# Mutations in an antibody Fv against a DUF2789 domain-containing protein

The binder covered a mostly helical surface of a DUF2789 domain-containing protein from Pseudomonadota. This surface combined a histidine and acidic residues near the N terminus, a patch of leucines and alanines, and a tryptophan beside an acidic loop.

Target sequence: MEPVDHDMCELFAQLGLPSEPDAVRDFIRRHRPLASGVQLHEASLWTPAQAALLRDALQQDSDWAGVVDRLNAALHP

Starting Fv: VH: QVQLVQSGAEVKKPGESVKVSCKASGYTFTLYSTHWVRQAPGQGLEWMGWIMAILDREQYNEKFKGRVTITADKSTSTAYMELSSLRSEDTAVYYCARLFSKRQYWGQGTTVTVSS VL: DIQMTQSPSSLSASVGDRVTITCKASQNIYNWLAWYQQKPGKAPKLLISSDGIRASGVPSRFSGSGSGTDFTLTISSLQPEDFATYFCQQNDPTTLTFGQGTKVEIK

Computed backbone of the complex, before any changes:
């Protein structure tokens, strides 16, 4: 499992999820891999608000987009 | 450009409440947490709490439990901090801020003076 | 819950001096500590982010070091514009705590 940095933990806090490093690692382990062809924000595990945050964050802020890209990669190994 | 513009200075008496506004522009307000931080004259910074409007989630510093309410109006991209049961030690400059670890934006500050 | 203790509370220094400010956390915070500079009448300015990286536009004379509970901000050669108050901040994604500050004054 890749190291979980502060930015990833901050993303989880923004999503309203447990955001400690171990909790983030456990979340990724439990939900990987996402089904083939499913974009991150389309996954059924998100609430509508969480999905909107993930979709729009990719489109609007390069720093935030990079964190979301890394989460997508972690869930699509 | 990203801006956070706060409401004007307030003078209050002990026991009253104050509500400070923070209007965001230049970014999608609902996708970022908004923090409130205060600074008494000659003192350090004190974090009060945050709101994440898209999720309707707030977090508060335990010190202010029961006295602070942080809200947001998504339609106007405005966050609010209301502090009740004011005391003289609540005299401070109150800041709103978007505190992402790499890029941060702060409001200009709102001076609240509590005096009898 | 996490307490941040900064030392010294103030110091006097001359232009060109090396300045060191320390910050101690009451528990392990990994490397999740940020440093800020504040000048009178202004909002704080981020110097070092929680991942240990200088913020955009911050001169290379500013550096942060440490992990766990003990952290240091170093200004390698103090400049006239560096006379200010400096704060550390533990930056847990859900709660934040600032140190009480260190005022750097001209000698």
């Amino acid at each position: 499992m890749e190291p979980v940095d502060h930015d990833m933990c901050e993303l989880f806090a923004q999503l309203g999820l447990p955001s400690e490093p171990d909790a983030v690692r456990d979340f990724i382990r439990r939900h990987r891999p996402l089904a083939s062809g499913v974009q991150l924000h389309e996954a059924s595990l998100w609430t509508p608000a969480q999905a909107a945050l993930l979709r729009d964050a990719l489109q609007q802020d390069s720093d935030w987009a990079g964190v979301v890209d890394r989460l997508n990669a972690a869930l699509h190994p | 450009q990203v801006q956070l513009v706060q409401s004007g200075a307030e003078v209050k008496k002990p026991g009253e409440s104050v509500k400070v506004s923070c209007k965001a522009s230049g970014y999608t307000f609902t996708l970022y947490s908004t923090h409130w931080v205060r600074q008494a004259p000659g003192q350090g910074l004190e974090w009060m709490g945050w709101i994440m409007a898209i999720l309707d989630r707030e977090q508060y510093n335990e010190k202010f439990k029961g006295r602070v309410t942080i809200t947001a109006d998504k339609s106007t991209s405005t966050a609010y901090m209301e502090l009740s049961s004011l005391r003289s030690e609540d005299t401070a400059v109150y800041y709103c801020a978007r505190l992402f670890s790499k890029r941060q934006y702060w409001g200009q500050g709102t001076t609240v003076t509590v005096s009898s | 819950d996490i307490q941040m203790t900064q030392s010294p509370s103030s110091l006097s220094a001359s232009v060109g001096d090396r300045v060191t400010i320390t910050c101690k956390a009451s528990q392990n915070i990994y490397n999740w500590l940020a440093w800020y500079q504040q000048k009178p009448g202004k909002a704080p300015k981020l110097l070092i982010s929680s991942d240990g990286i200088r913020a955009s536009g911050v001169p290379s004379r500013f550096s942060g070091s440490g992990s766990g509970t003990d952290f240091t901000l170093t200004i390698s050669s103090l400049q006239p514009e560096d006379f200010a108050t400096y704060f550390c901040q533990q930056n847990d994604p859900t709660t934040l705590t600032f140190g009480q500050g260190t005022k750097v004054e001209i000698k």

All structures and outcomes here were computed, and none was confirmed by experiment. Binder residues carry HC (heavy chain) or LC (light chain) and are numbered sequentially along each chain; unprefixed residues belong to the target. Each variant was made from, and compared with, the best design so far.

## HC S to D at position 33

Predicted affinity decreased with aspartate at HC 33. It hydrogen-bonded to Q14 as the serine had, but put a negative charge near E10. Repulsion probably outweighed its added packing against Q14.

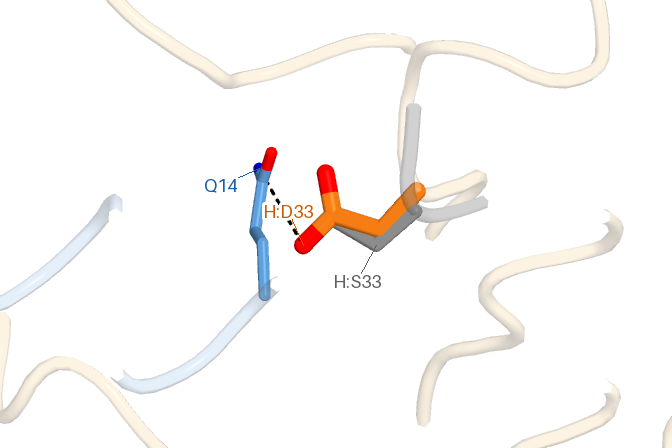
HC S to D at position 33 beside Q14, with the old side chain gray, the new one orange and target residues blue. Each close-up shows one of several predicted models, with close polar atoms joined by dashes; a bond that most other predictions lack is treated as absent in the text.

## LC N to D at position 91

Aspartate at LC 91 scored about level and was not kept. It retained the asparagine's backbone hydrogen bond to H6 and added one from its side chain, a gain perhaps offset by bringing more negative charge to an acidic surface.

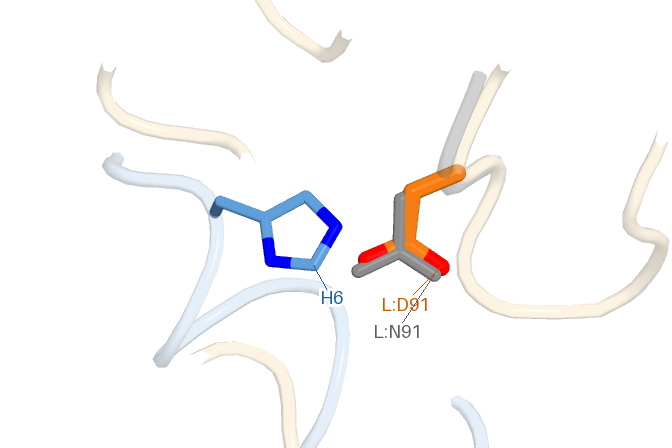
LC N to D at position 91, beside H6.

## HC R to G at position 103

Glycine at HC 103 left predicted affinity essentially unchanged, and arginine stayed. The mutation removed a CDR-H3 salt bridge to D63, while LC D51 lost its unfavorable approach to D7. Either the bridge contributed little or the effects cancelled.

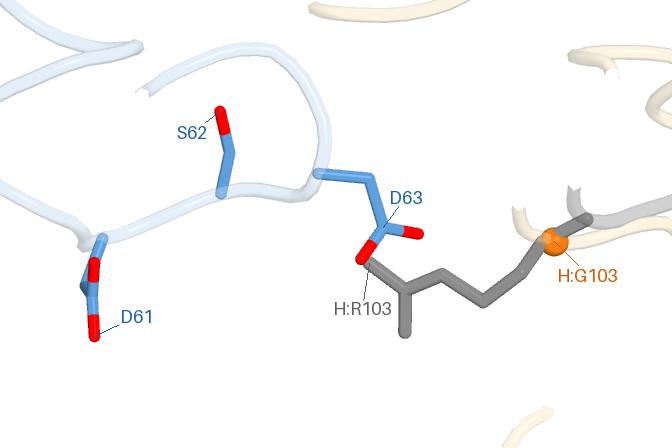
HC R to G at position 103, with D61, S62 and D63.

## HC L to M at position 99

Methionine at HC 99 made no appreciable difference and was dropped. Both side chains only grazed E10, so this conservative exchange altered little at the interface.

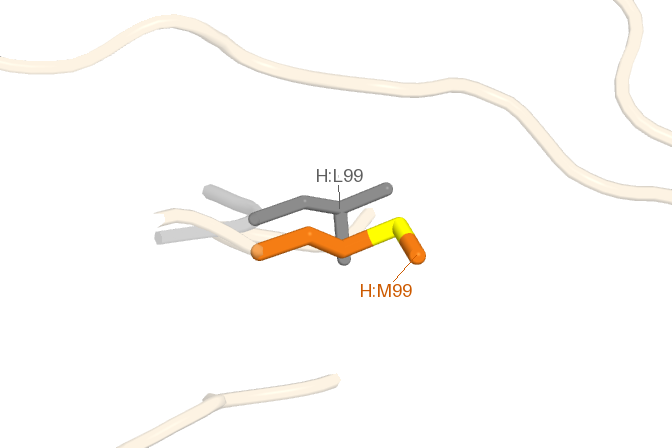
HC L to M at position 99, with no target residue close enough to draw.

## LC W to F at position 32

Phenylalanine at LC 32 increased predicted affinity and was carried forward. It kept the tryptophan's contacts with H6, C9 and P21 and also reached D5, while LC N91 gained packing against H6. The smaller ring may have let the light chain settle more closely.

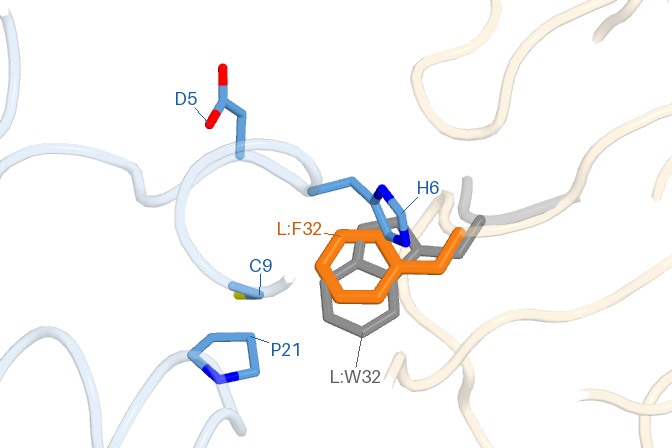
LC W to F at position 32, among D5, H6, C9 and P21.

## LC S to Y at position 50 and LC T to I at position 94

With tyrosine at LC 50 and isoleucine at LC 94, the variant scored above the best design so far and replaced it. Tyrosine offered H6 a broader surface than serine had. Isoleucine traded the threonine's hydrogen bond to S19 for nonpolar contact with A13, and HC S33 lost its bond to Q14. Either mutation could have supplied the gain.

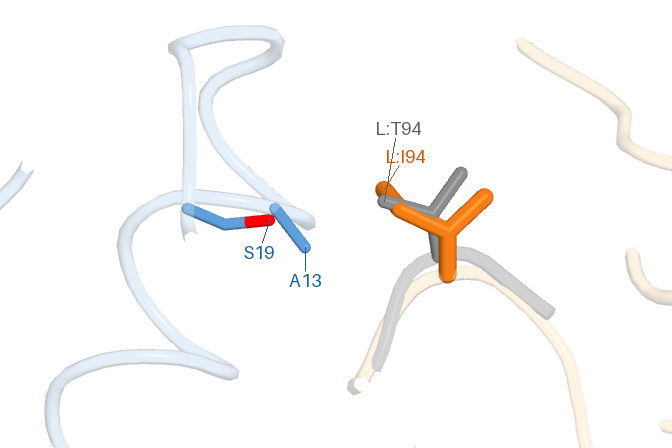
LC T to I at position 94, with A13 and S19.

## HC Y to F at position 32 and HC R to V at position 57

Pairing phenylalanine at HC 32 with valine at HC 57 decreased predicted affinity. Without its hydroxyl, the ring still met W64 but could not bond to the D63 backbone. Valine lost the arginine's bond to the A13 backbone and only brushed G16. Either loss may have mattered, although HC S33 regained its bond to Q14.

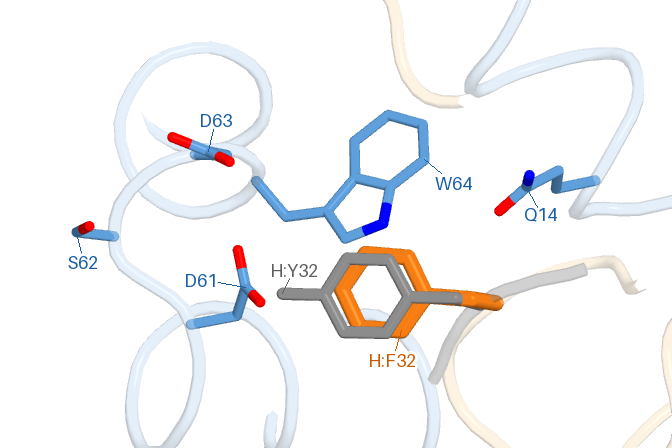
HC Y to F at position 32, with Q14 and D61 through W64.

## HC S to A at position 101

Predicted affinity held roughly steady with alanine at HC 101, which was not adopted. The serine's hydrogen bond to D7 disappeared and HC F100 gained contact with E10, suggesting that the bond was dispensable or easily compensated.

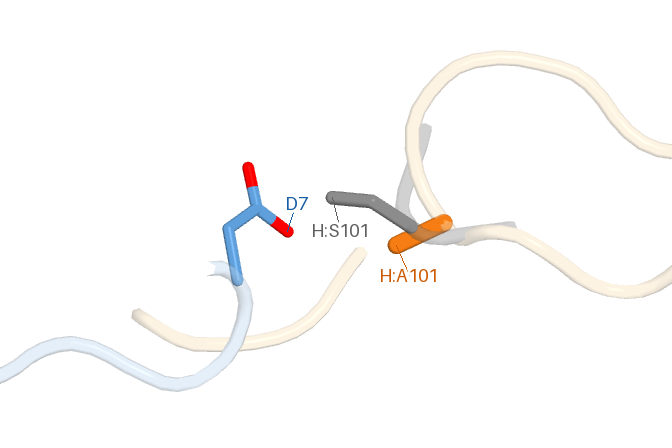
HC S to A at position 101, near D7.

## LC D to G at position 51

Glycine at LC 51 scored below the best design so far. The aspartate had sat near the like-charged D5 but also bonded to the H6 backbone, whereas glycine made no lasting contact. Losing that bond, or loosening CDR-L2, plausibly cost more than the relief of repulsion returned.

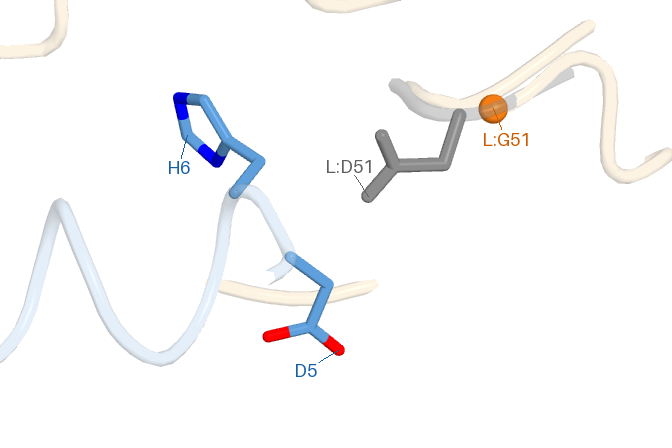
LC D to G at position 51, with D5 and H6.

## HC T to D at position 28 and LC D to G at position 51

Aspartate at HC 28 together with glycine at LC 51 decreased predicted affinity. HC D28 kept the threonine's hydrogen bond to Q60 but not its packing, and LC G51 again lacked the bond to H6. Elsewhere, contacts grew around E10 and Q14 and thinned at D5, D7 and A13. The glycine had been harmful alone, so the effect of HC D28 remained unclear.

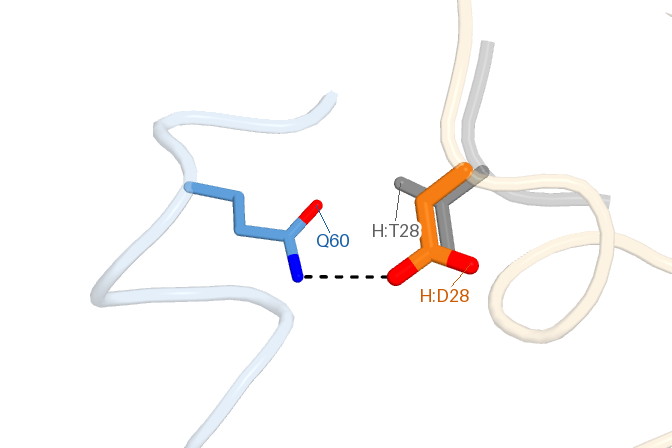
HC T to D at position 28, beside Q60.

## LC Y to R at position 50

Predicted affinity decreased sharply with arginine at LC 50. It lay against H6 as tyrosine had and even formed a salt bridge with E10. However, LC D51 came close to D7, LC N91 lost its backbone bond to H6, and LC I94 left A13. Accommodating the long, charged side chain may have disturbed the light chain's fit.

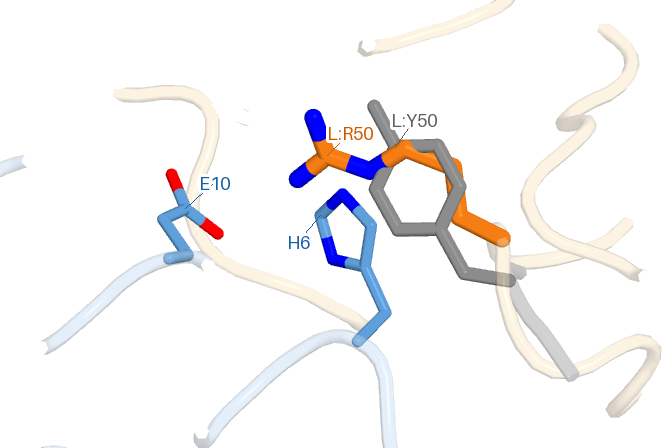
LC Y to R at position 50, with H6 and E10.

## HC S to P at position 101

Proline at HC 101 scored above the best design so far and was kept. It exchanged the serine's bond to D7 for packing against D63 and W64, while HC F100 shifted from D63 to H6 and E10. Hydrogen bonds elsewhere were both gained and lost. Since alanine had been neutral, the benefit probably came from the proline ring's packing or its restraint of CDR-H3.

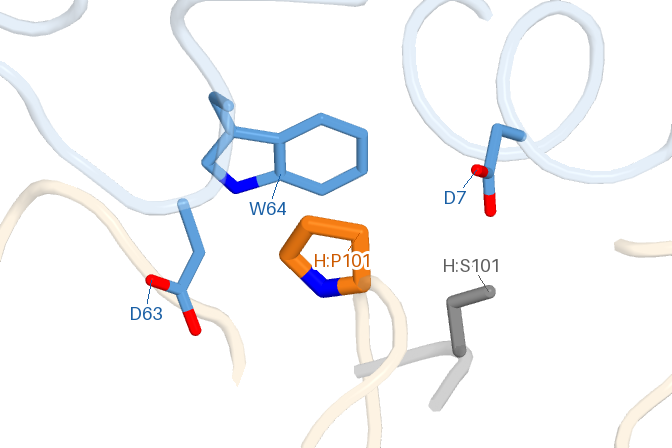
HC S to P at position 101, with D7, D63 and W64.

## HC K to R at position 102 and LC F to E at position 32

Arginine at HC 102 plus glutamate at LC 32 decreased predicted affinity. Arginine preserved the lysine's salt bridge to D7. Glutamate bonded to H6 but gave up the ring's contacts with D5, C9 and P21, and other light-chain packing at P21 and A13 vanished. The missing ring seemed the likelier cause, though the mutations were not separated.

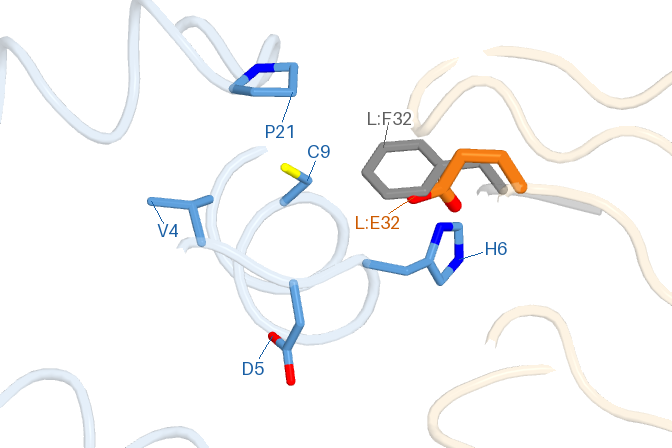
LC F to E at position 32, with V4, D5, H6, C9 and P21.

## LC P to G at position 93

The variant with glycine at LC 93 scored below the best design so far. Proline had rested against C9, E10, A13 and S19, whereas glycine merely skimmed the surface, and neighboring LC I94 lost A13. New hydrogen bonds elsewhere apparently could not replace the ring's packing or rigidity.

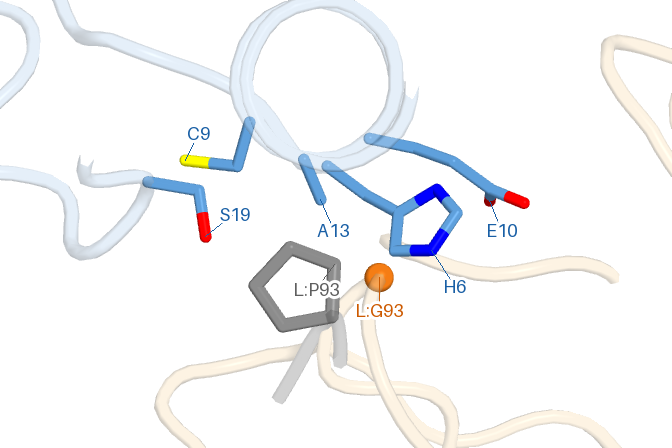
LC P to G at position 93, with H6, C9, E10, A13 and S19.

## HC T to P at position 30 and HC F to W at position 100

Predicted affinity decreased with proline at HC 30 and tryptophan at HC 100. Proline lost only a glancing contact with L53. Tryptophan left H6 but bonded to D7 and reached L11, Q14 and V67. In CDR-H1, HC L31 lost packing against A57 and HC Y32 against D63. Either mutation might have displaced that loop, but the contacts did not settle the cause.

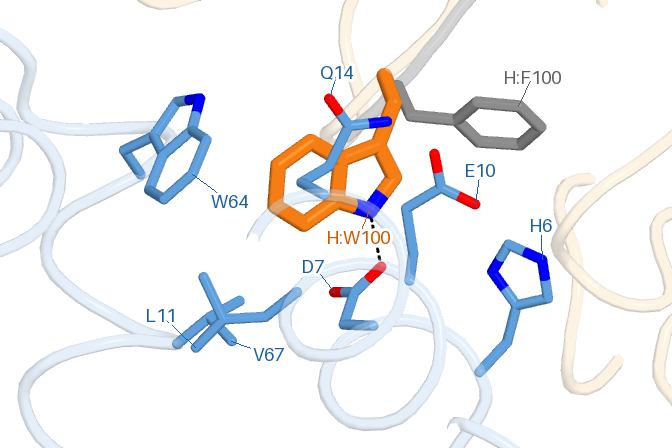
HC F to W at position 100, with H6, D7, E10, L11, Q14, W64 and V67.

## LC F to S at position 32

Serine at LC 32 decreased predicted affinity. Where phenylalanine had spanned D5, H6, C9 and P21, serine scarcely reached H6, and LC Y30 also lost P21. This single mutation supported the value of an aromatic ring here.

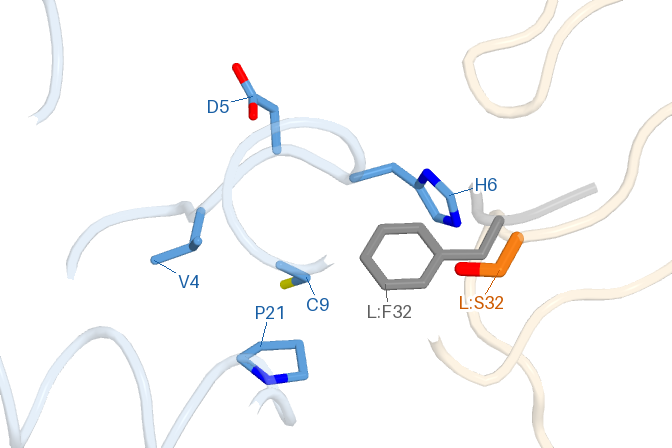
LC F to S at position 32, with V4, D5, H6, C9 and P21.

## HC P to L at position 101 and LC Y to L at position 50

Leucines at HC 101 and LC 50 scored far below the best design so far. HC L101 touched D7 and D63 but lacked the proline's contact with W64, while LC L50 still met H6, without an aromatic face. Among other shifts, HC F100 lost H6 and LC D51 approached D7. Loss of either ring could have contributed.

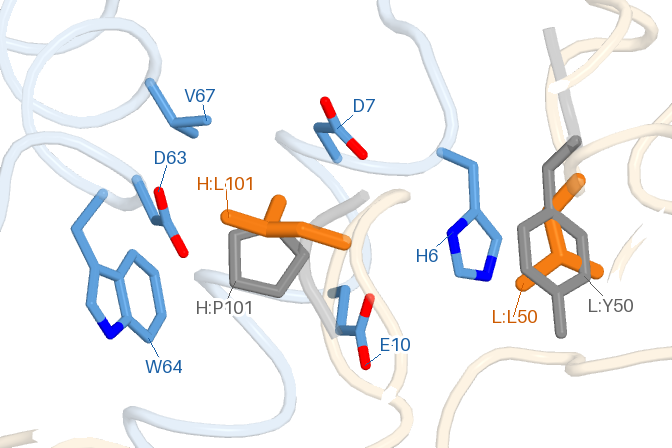
HC P to L at position 101 and LC Y to L at position 50, with H6, D7, E10, D63, W64 and V67.

## The final design

The best design overall carried HC P101, LC F32, LC Y50 and LC I94. It scored far above the start, and its interface was predicted with confidence.

Final Fv: VH: QVQLVQSGAEVKKPGESVKVSCKASGYTFTLYSTHWVRQAPGQGLEWMGWIMAILDREQYNEKFKGRVTITADKSTSTAYMELSSLRSEDTAVYYCARLFPKRQYWGQGTTVTVSS VL: DIQMTQSPSSLSASVGDRVTITCKASQNIYNFLAWYQQKPGKAPKLLISYDGIRASGVPSRFSGSGSGTDFTLTISSLQPEDFATYFCQQNDPITLTFGQGTKVEIK

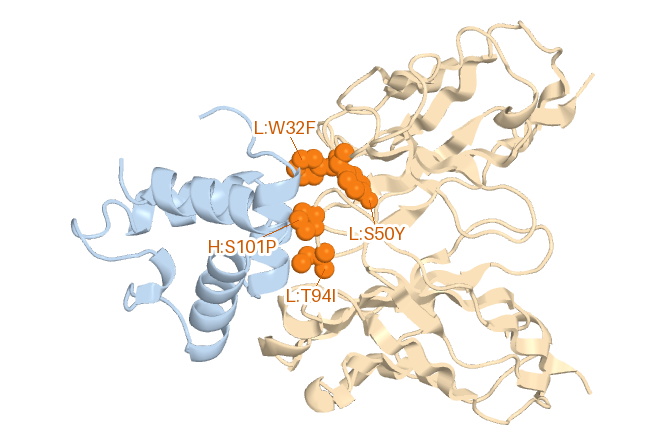
The final complex, with the target pale blue, the binder pale orange and side chains that differ from the start as orange spheres.

## What the predictions favored

On the light chain, the predictions favored close packing around H6, C9, A13 and P21. Phenylalanine suited LC 32 better than tryptophan or serine, and proline suited LC 93 better than glycine. LC Y50 and LC I94 helped as a pair, and LC D51 was worth keeping despite its acidic surroundings.

On the heavy chain, they favored proline at HC 101 against D63 and W64. HC Y32, HC R57 and HC F100 were retained, though their replacements were tested only alongside other mutations. Nonpolar HC L31, HC M52, HC I54 and HC L55 covered the patch around L15 and L53 and were never varied, while HC K102 paired with D7.

The changes to avoid were an acid at HC 33, arginine at LC 50, a small polar residue at LC 32, and glycine at LC 51 or LC 93. Although this surface was acidic, an extra salt bridge or hydrogen bond did not reliably increase predicted affinity; the gains accompanied well-fitting rings and nonpolar side chains.